Engineer: The target is a DUF1775 domain-containing protein from Tianweitania sediminis.

Target sequence: MLKLAAAAAMTAALMGQALAHVSIEPAEAPAESTYKGVLKVGHGCEGAATTSIRVQIPEGVIAVKPMPKAGWELSTKVESYSEPVRYYDQSLTEGVREIAWTGGKLPDDWYDEFVFRARLPKAEPGTVIRFPVVQDCEATTVRWIEVPAEGQDSHDLKEPAPEVTITPAAPHHH

Starting minibinder sequence: QDDEEVTDAEIERRIPPGAEEFFLEPLPPDEDGEEWARYLEQYERWAEEVVRQLRAARRARRRRR

The two are predicted to dock like this:
Amino acid sequence: MLKLAAAAAMTAALMGQALAHVSIEPAEAPAESTYKGVLKVGHGCEGAATTSIRVQIPEGVIAVKPMPKAGWELSTKVESYSEPVRYYDQSLTEGVREIAWTGGKLPDDWYDEFVFRARLPKAEPGTVIRFPVVQDCEATTVRWIEVPAEGQDSHDLKEPAPEVTITPAAPHHH
Amino acid sequence: QDDEEVTDAEIERRIPPGAEEFFLEPLPPDEDGEEWARYLEQYERWAEEVVRQLRAARRARRRRR
Repeated sequence: MLKLAAAAAMTAALMGQALAHVSIEPAEAPAESTYKGVLKVGHGCEGAATTSIRVQIPEGVIAVKPMPKAGWELSTKVESYSEPVRYYDQSLTEGVREIAWTGGKLPDDWYDEFVFRARLPKAEPGTVIRFPVVQDCEATTVRWIEVPAEGQDSHDLKEPAPEVTITPAAPHHH
Repeated sequence: QDDEEVTDAEIERRIPPGAEEFFLEPLPPDEDGEEWARYLEQYERWAEEVVRQLRAARRARRRRR
């Protein structure tokens, strides 16, 4: 009687532990849309607090503006684009390609969000856009940078890069 | 034109300067280099995905003419 109850309790405890990936929302968005990217951080690294979140902006994502965050230092790397990109009535030749929020302390037990705005590229519906993230903690680093092999389901990866699936662009009007 | 290979120069223009540094730093302490080697492999896989997206974008443009 007691042995069966103890086994059930241990099983329940193990099932209550879930890994939370760094992810981005919305997970789907229209081609060529203005996108509010919300990086979600639900755990530190092996119990240690998060002190830095860095994100690389993938090819084709333009007009990037990060949101400042109280208690964190914000920095960017601006790079020339390989070709000028049309954005409204402008031709953009450079933009933010990396964002870093550093010098903060997000305890393992707490949740926070790291936010930027951007314009998503012209792409076929179903295209997956990935935003690699490096999460520094007090003692370790986790790299959310994995891309699935051909035919592999990205949900099977241990440390997948946050991803957004492109949906059809909105119809245009003259 | 639809099957034109993506050149190394085209890849390099699309990969941000310092992308390798982004992926690999800070380096983990690793006596045999296994974590380091893992992250180099992940960087290479990411670079391959960039190439795949470039090719898909070219095909989409050519279908319009």

Analyst: All structures and binding outcomes here are computed predictions, and none is an experimental measurement.

Engineer: Round 1 makes P16S and R64Q in the binder. What do the old residues touch, and what happens?

Analyst: Loop residue P16 rests on target Q56 and R97, while R64, in helix 3, sits near the like charge of target K122. The variant is a poorer predicted binder than the start, with no reliable placement on the target. Losing proline's rigidity may outweigh any relief from repulsion.

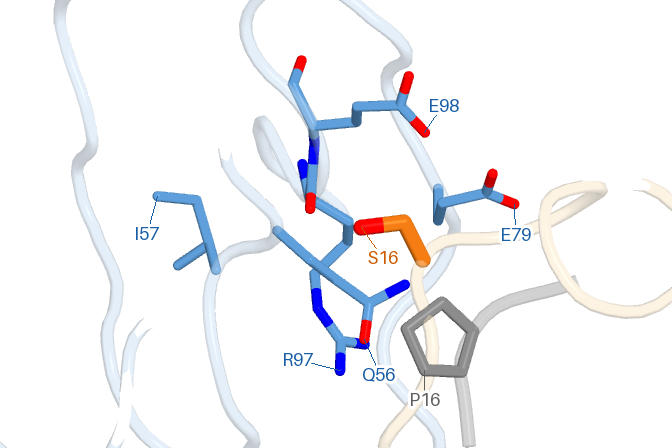
P16S overlaid on the earlier pose near target Q56, E79 and R97, with the old side chain gray, the new one orange and target residues blue. These views use one predicted model apiece and draw its polar contacts as dashes; a bond that most other predictions lack is treated as absent in the text.

Engineer: Round 2 returns to the start for E25R and R64N.

Analyst: E25, in helix 2, has a backbone hydrogen bond to target R54, and R64 neighbors target K122. This pair also gives a poorer predicted binder. Its position is uncertain, though an arginine near target R54 and R143 could be repelled.

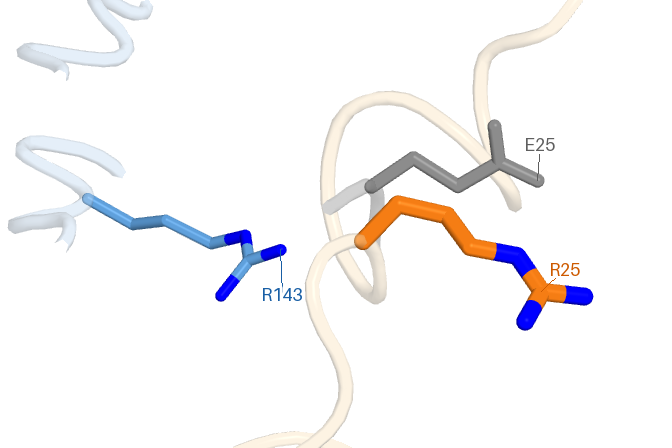
E25R beside target R143.

Engineer: What about E49V and Q53K, both in helix 3, in round 3?

Analyst: E49 forms a salt bridge with target R130 and lies against target V147; Q53 grazes target T127 and V128. The result is a poorer predicted binder without a dependable pose. Valine cannot keep the salt bridge, which may contribute.

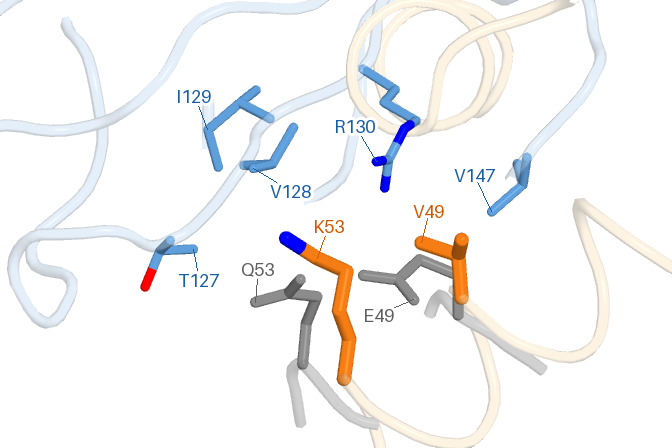
E49V and Q53K overlaid on the earlier pose near target T127, R130 and V147.

Engineer: Round 4 combines P16R with F23L.

Analyst: P16 contacts target Q56 and R97. F23, in helix 2, covers target P132 and I145 and has a backbone hydrogen bond to target R143. This is a poorer predicted binder, and its contacts are unresolved. A looser loop or a smaller hydrophobic side chain could be responsible.

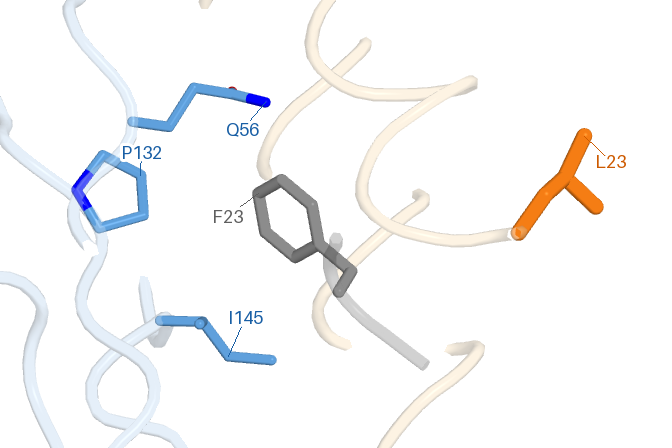
F23L overlaid on the earlier pose near target P132 and I145.

Engineer: How do R14N and Y39D fare in round 5?

Analyst: R14, in helix 1, makes a salt bridge with target E59 and a hydrogen bond to target S82. Y39, in helix 3, leans on target R143. Replacing both yields a poorer predicted binder with no settled pose, perhaps because a charge pair and an aromatic surface disappear together.

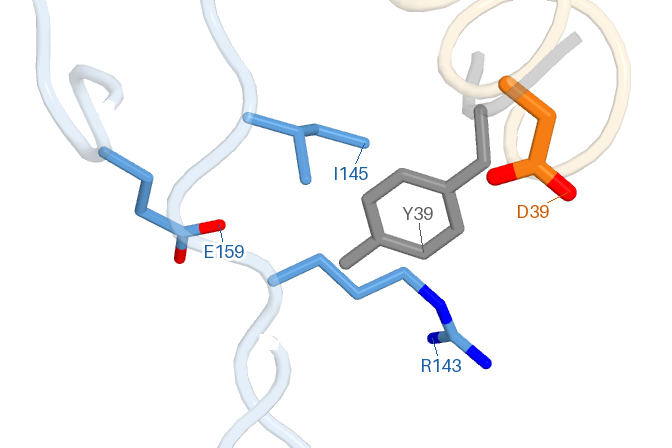
Y39D overlaid on the earlier pose near target R143, I145 and E159.

Engineer: Round 6 tries L24R and A60L.

Analyst: L24, in helix 2, just brushes target R143, and A60, in helix 3, meets target E124. Again the variant is a poorer predicted binder. It cannot be placed confidently, so repulsion between the new arginine and target R143 is only a guess.

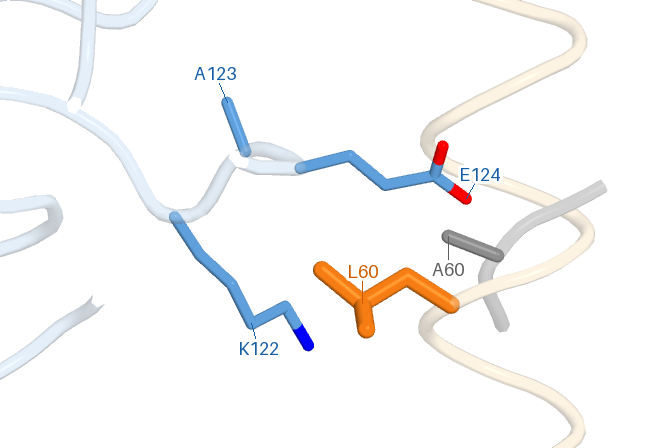
A60L beside target K122, A123 and E124.

Engineer: Round 7 has three substitutions: D8L, P16S and E25S.

Analyst: D8, in helix 1, has no lasting target contact. P16 sits on target Q56 and R97, and E25 has its backbone bond to target R54. Together the substitutions make a poorer predicted binder, with no trustworthy contacts to explain why.

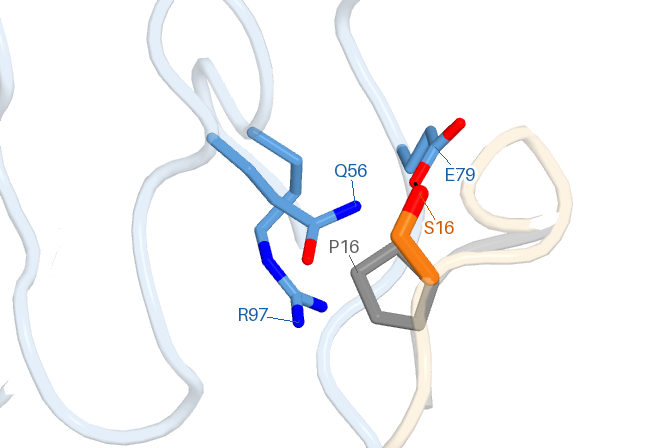
P16S beside target Q56, E79 and R97.

Engineer: And R14S with F23Y in round 8?

Analyst: R14 engages target E59 and S82, while the F23 ring lies on target P132 and I145. The design is a poorer predicted binder, so the start remains the running best. No clear pose emerges, but serine gives up the charge, and tyrosine's hydroxyl may suit the nonpolar patch badly.

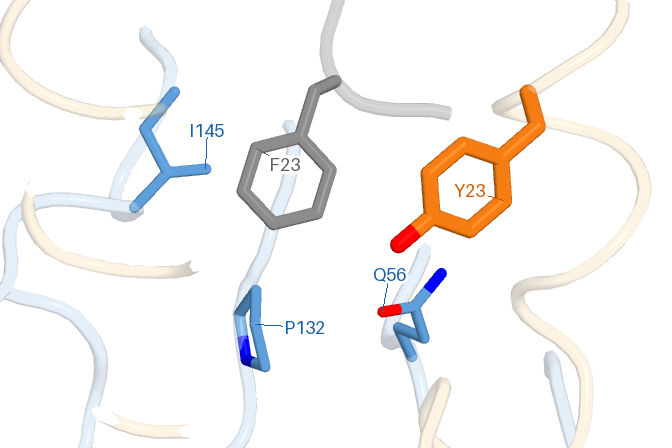
F23Y overlaid on the earlier pose near target P132 and I145.

Engineer: Round 9 makes P16W, E25S and P26A.

Analyst: P16 touches target Q56 and R97. In helix 2, E25 and P26 make backbone hydrogen bonds to target R54 and R143, respectively. This is a far better predicted binder, and all three substitutions carry forward in the new running best.

The pose shifts. W16 has no steady target contact, S25 hydrogen-bonds to target R54, and A26 settles on target V134 while keeping its backbone bond. Binder P28 now reaches target R143 and binder I15 meets target E59, although some contacts go, including the F23 backbone bond. Removing prolines may let the backbone fit more closely, but no substitution can take sole credit.

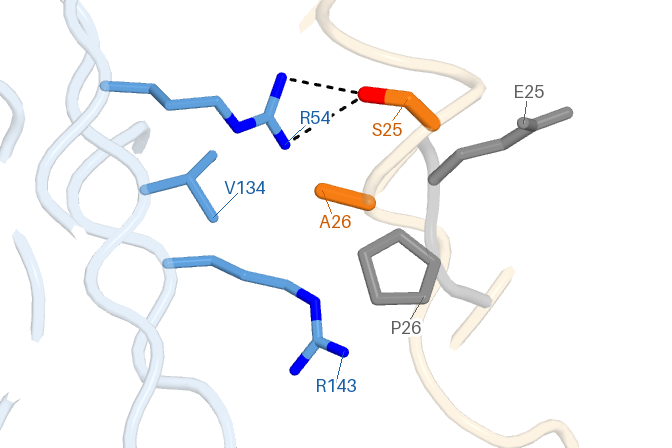
P26A and E25S near target R54, V134 and R143, with the old binder overlaid on the new pose.

Engineer: Round 10 adds G18Q, R45I and E49D to that design.

Analyst: G18, in helix 2, lightly touches target Q56 and E79. R45, in helix 3, lies on target V147 and A149 and hydrogen-bonds to the former's backbone. E49 pairs with target R130. The outcome is a far poorer predicted binder.

Q18 gains hydrogen bonds to target S80 and R97, and D49 keeps the salt bridge. However, I45 retains only packing, and binder W46 loses its hydrogen bond to the backbone of target R130. The lost bonds may matter more than the added ones.

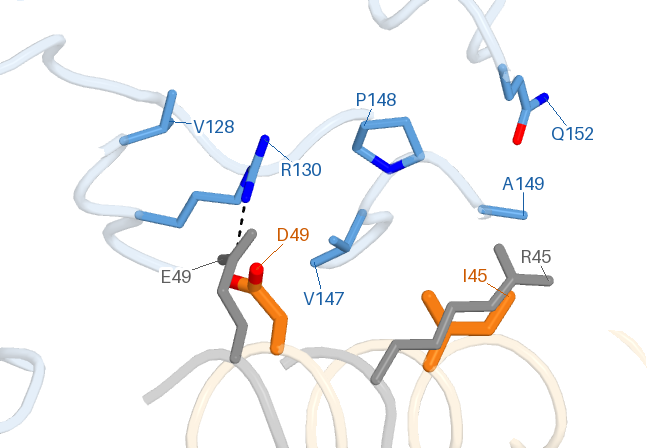
R45I and E49D beside target R130, V147 and A149.

Engineer: What do F23L and L54I do in round 11?

Analyst: F23 covers target P132 and I145, and L54, in helix 3, rests against target E59. The variant is a far poorer predicted binder and lacks a reliable pose. Both substitutions preserve hydrophobicity, suggesting that shape matters at one or both sites.

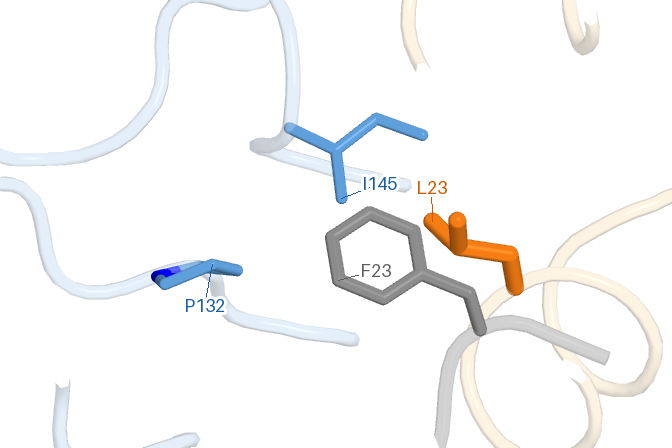
F23L beside target P132 and I145.

Engineer: Round 12 pairs E20L with R64Q.

Analyst: E20, in helix 2, has no steady target partner, and R64 is still close to target K122. This gives a better predicted binder, which becomes the running best with both substitutions.

L20 also has no steady contact, but Q64 hydrogen-bonds to target K122. Binder A60 now meets that lysine, and binder A19 meets target Q56. Trading repulsion for a neutral hydrogen-bond partner plausibly helps. Still, E20L may contribute, and round 1 shows that R64Q does not guarantee a gain.

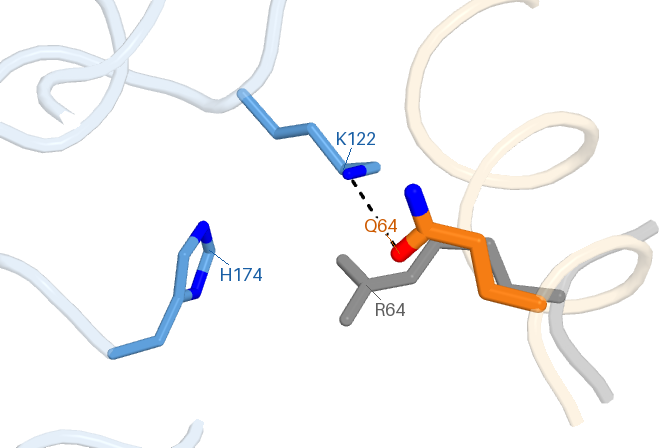
R64Q beside target K122 and H174.

Engineer: Round 13 tries A26P and D32E.

Analyst: A26 sits on target V134 with a backbone bond to target R143; loop residue D32 has no regular contact. A far poorer predicted binder results. P26 keeps the bond but rests on target T141 instead, and binder P28 leaves target R143. Proline may force this stretch into a less suitable shape.

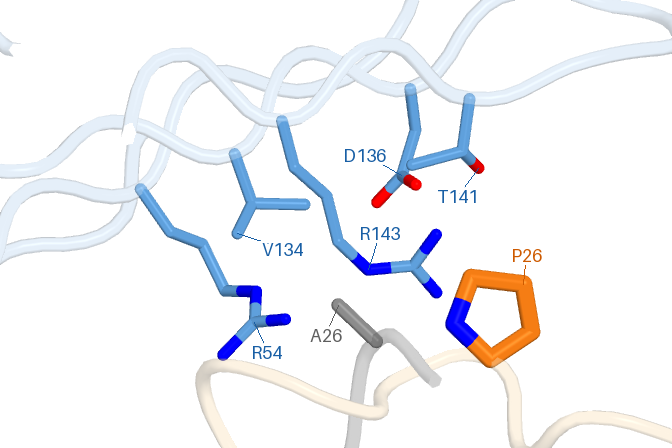
A26P beside target V134, T141 and R143.

Engineer: How about W16S and A26P in round 14?

Analyst: W16 has no consistent partner, while A26 contacts target V134 and R143. This too is a far poorer predicted binder. S16 gains hydrogen bonds to target Q56 and E79, but P26 lies against target D136 and binder P28 again loses target R143. The proline is the shared suspect, though losing tryptophan could also matter.

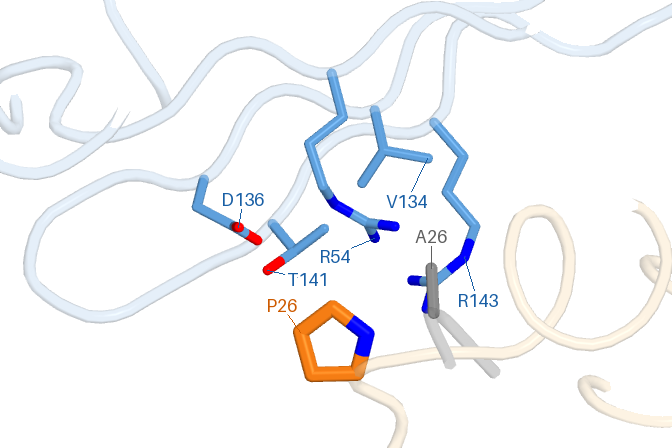
A26P beside target V134, D136 and R143.

Engineer: Round 15 combines A26P, D32E and W36Y.

Analyst: A26 touches target V134 and R143; neither D32 nor W36, in helix 3, steadily contacts the target. Against the running best, it is a far poorer predicted binder. E32 and Y36 gain no stable contacts, P26 moves to target T141, and binder P28 loses its packing, again suggesting a backbone effect.

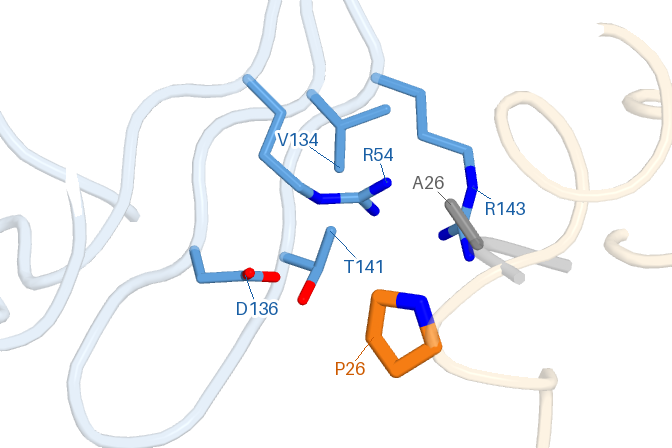
A26P among target R54, V134, T141 and R143.

Engineer: Round 16 makes F23Y and Q53F.

Analyst: F23 lies on target P132 and I145. Q53 now rests on target T127 and hydrogen-bonds to the backbone of target V128. The pair produces a poorer predicted binder. Y23 keeps the ring contacts, while F53 spreads over target P121, T127 and I129 but loses the hydrogen bond. Extra packing may not repay that loss, or the new hydroxyl may be costly to bury.

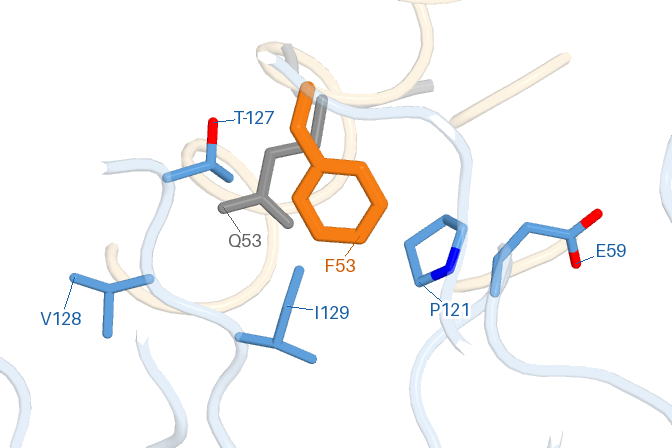
Q53F beside target P121, T127, V128 and I129.

Engineer: What follows from E21D, F23V and Q53N in round 17?

Analyst: E21, in helix 2, forms a salt bridge with target K77. F23 covers target P132 and I145, and Q53 engages target T127 and V128. Shortening all three leaves a far poorer predicted binder. N53 preserves its contacts, but D21 scarcely reaches target K77 and V23 only skims target I145, so lost reach at those two positions is the likelier cause.

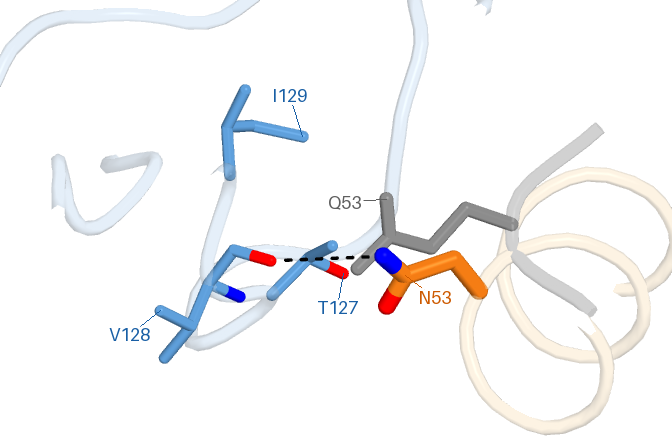
Q53N beside target T127, V128 and I129.

Engineer: Round 18 brings I15N, G18R and R61M.

Analyst: I15, in helix 1, grazes target E59. G18 has a backbone hydrogen bond to target E79, and R61, in helix 3, makes a salt bridge with target E83. The variant is a far poorer predicted binder with no convincing placement. Methionine cannot keep the charge pair, and arginine may not fit where glycine does.

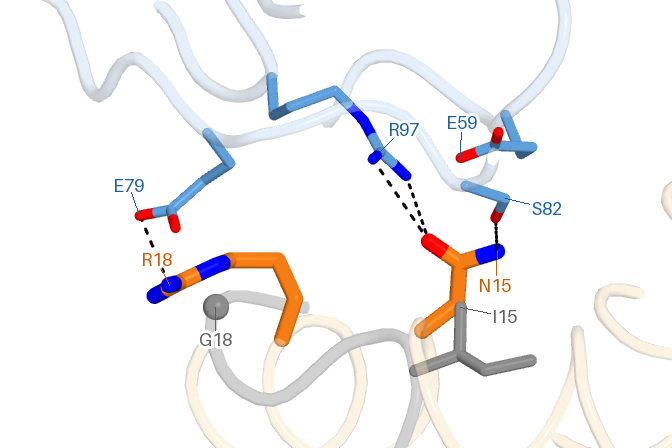
I15N and G18R beside target E59, E79, S82 and R97.

Engineer: Round 19 pairs A26P with W36Y.

Analyst: A26 contacts target V134 and R143, and W36 has no steady partner. Once more, the result is a far poorer predicted binder. P26 rests on target T141, Y36 gains no lasting contact, and binder P28 loses target R143. A26P is never tested alone, but the same result with different companions points strongly to the proline.

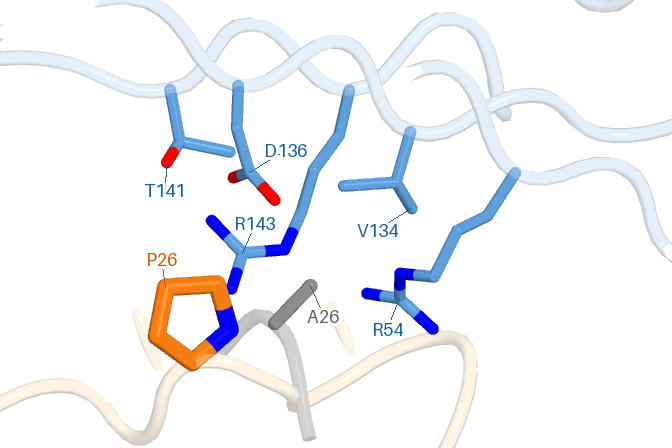
A26P near target V134, T141 and R143.

Engineer: Which design is best overall?

Analyst: The round 12 design, carrying P16W, E20L, E25S, P26A and R64Q. It is a far better predicted binder than the start, with a confidently modelled interface.

Final sequence: QDDEEVTDAEIERRIWPGALEFFLSALPPDEDGEEWARYLEQYERWAEEVVRQLRAARRARRRQR

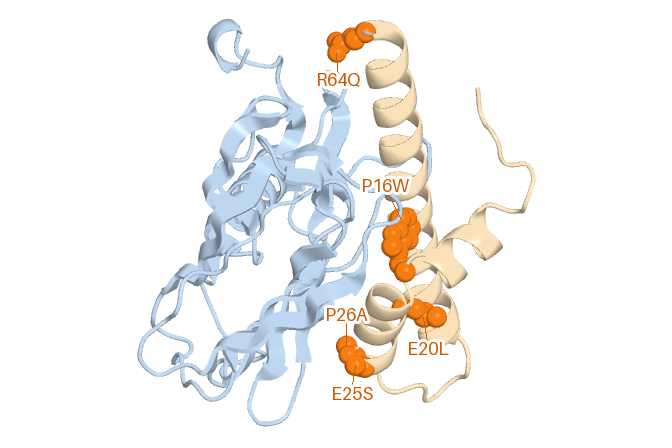
The whole final complex, with the target pale blue, the binder pale orange and side chains that differ from the start as orange spheres.

Engineer: What does this target want from a binder?

Analyst: The predictions favor an aromatic center supplied by helices 2 and 3. Binder F22 lies across target R54 to Q56, E98 and P132 to V134, while W46 contacts target Q56, P58, R130 and P132; neither is varied here. Binder Y39 meets target R143 and I145, and F23 covers target P132 and I145. Every variant with leucine, valine or tyrosine at binder position 23 is a poorer predicted binder, though each carries other substitutions.

Around that center, they favor complementary charges with enough reach: binder E21 and E49 opposite target K77 and R130, and binder R58 and R61 opposite target E83. They also favor side chains that hydrogen-bond to the target backbone, as binder Q42, R45, W46 and Q53 do, and a neutral glutamine at 64 beside target K122.

Along helix 2, the favored design has small residues at key points: G18 by target E79, S25 by target R54 and A26 on target V134, with the following loop's P28 against target R143. The predictions argue most consistently against proline at binder position 26 and replacing F23, and more tentatively against shortening salt-bridge partners or trading hydrogen bonds for hydrophobic bulk.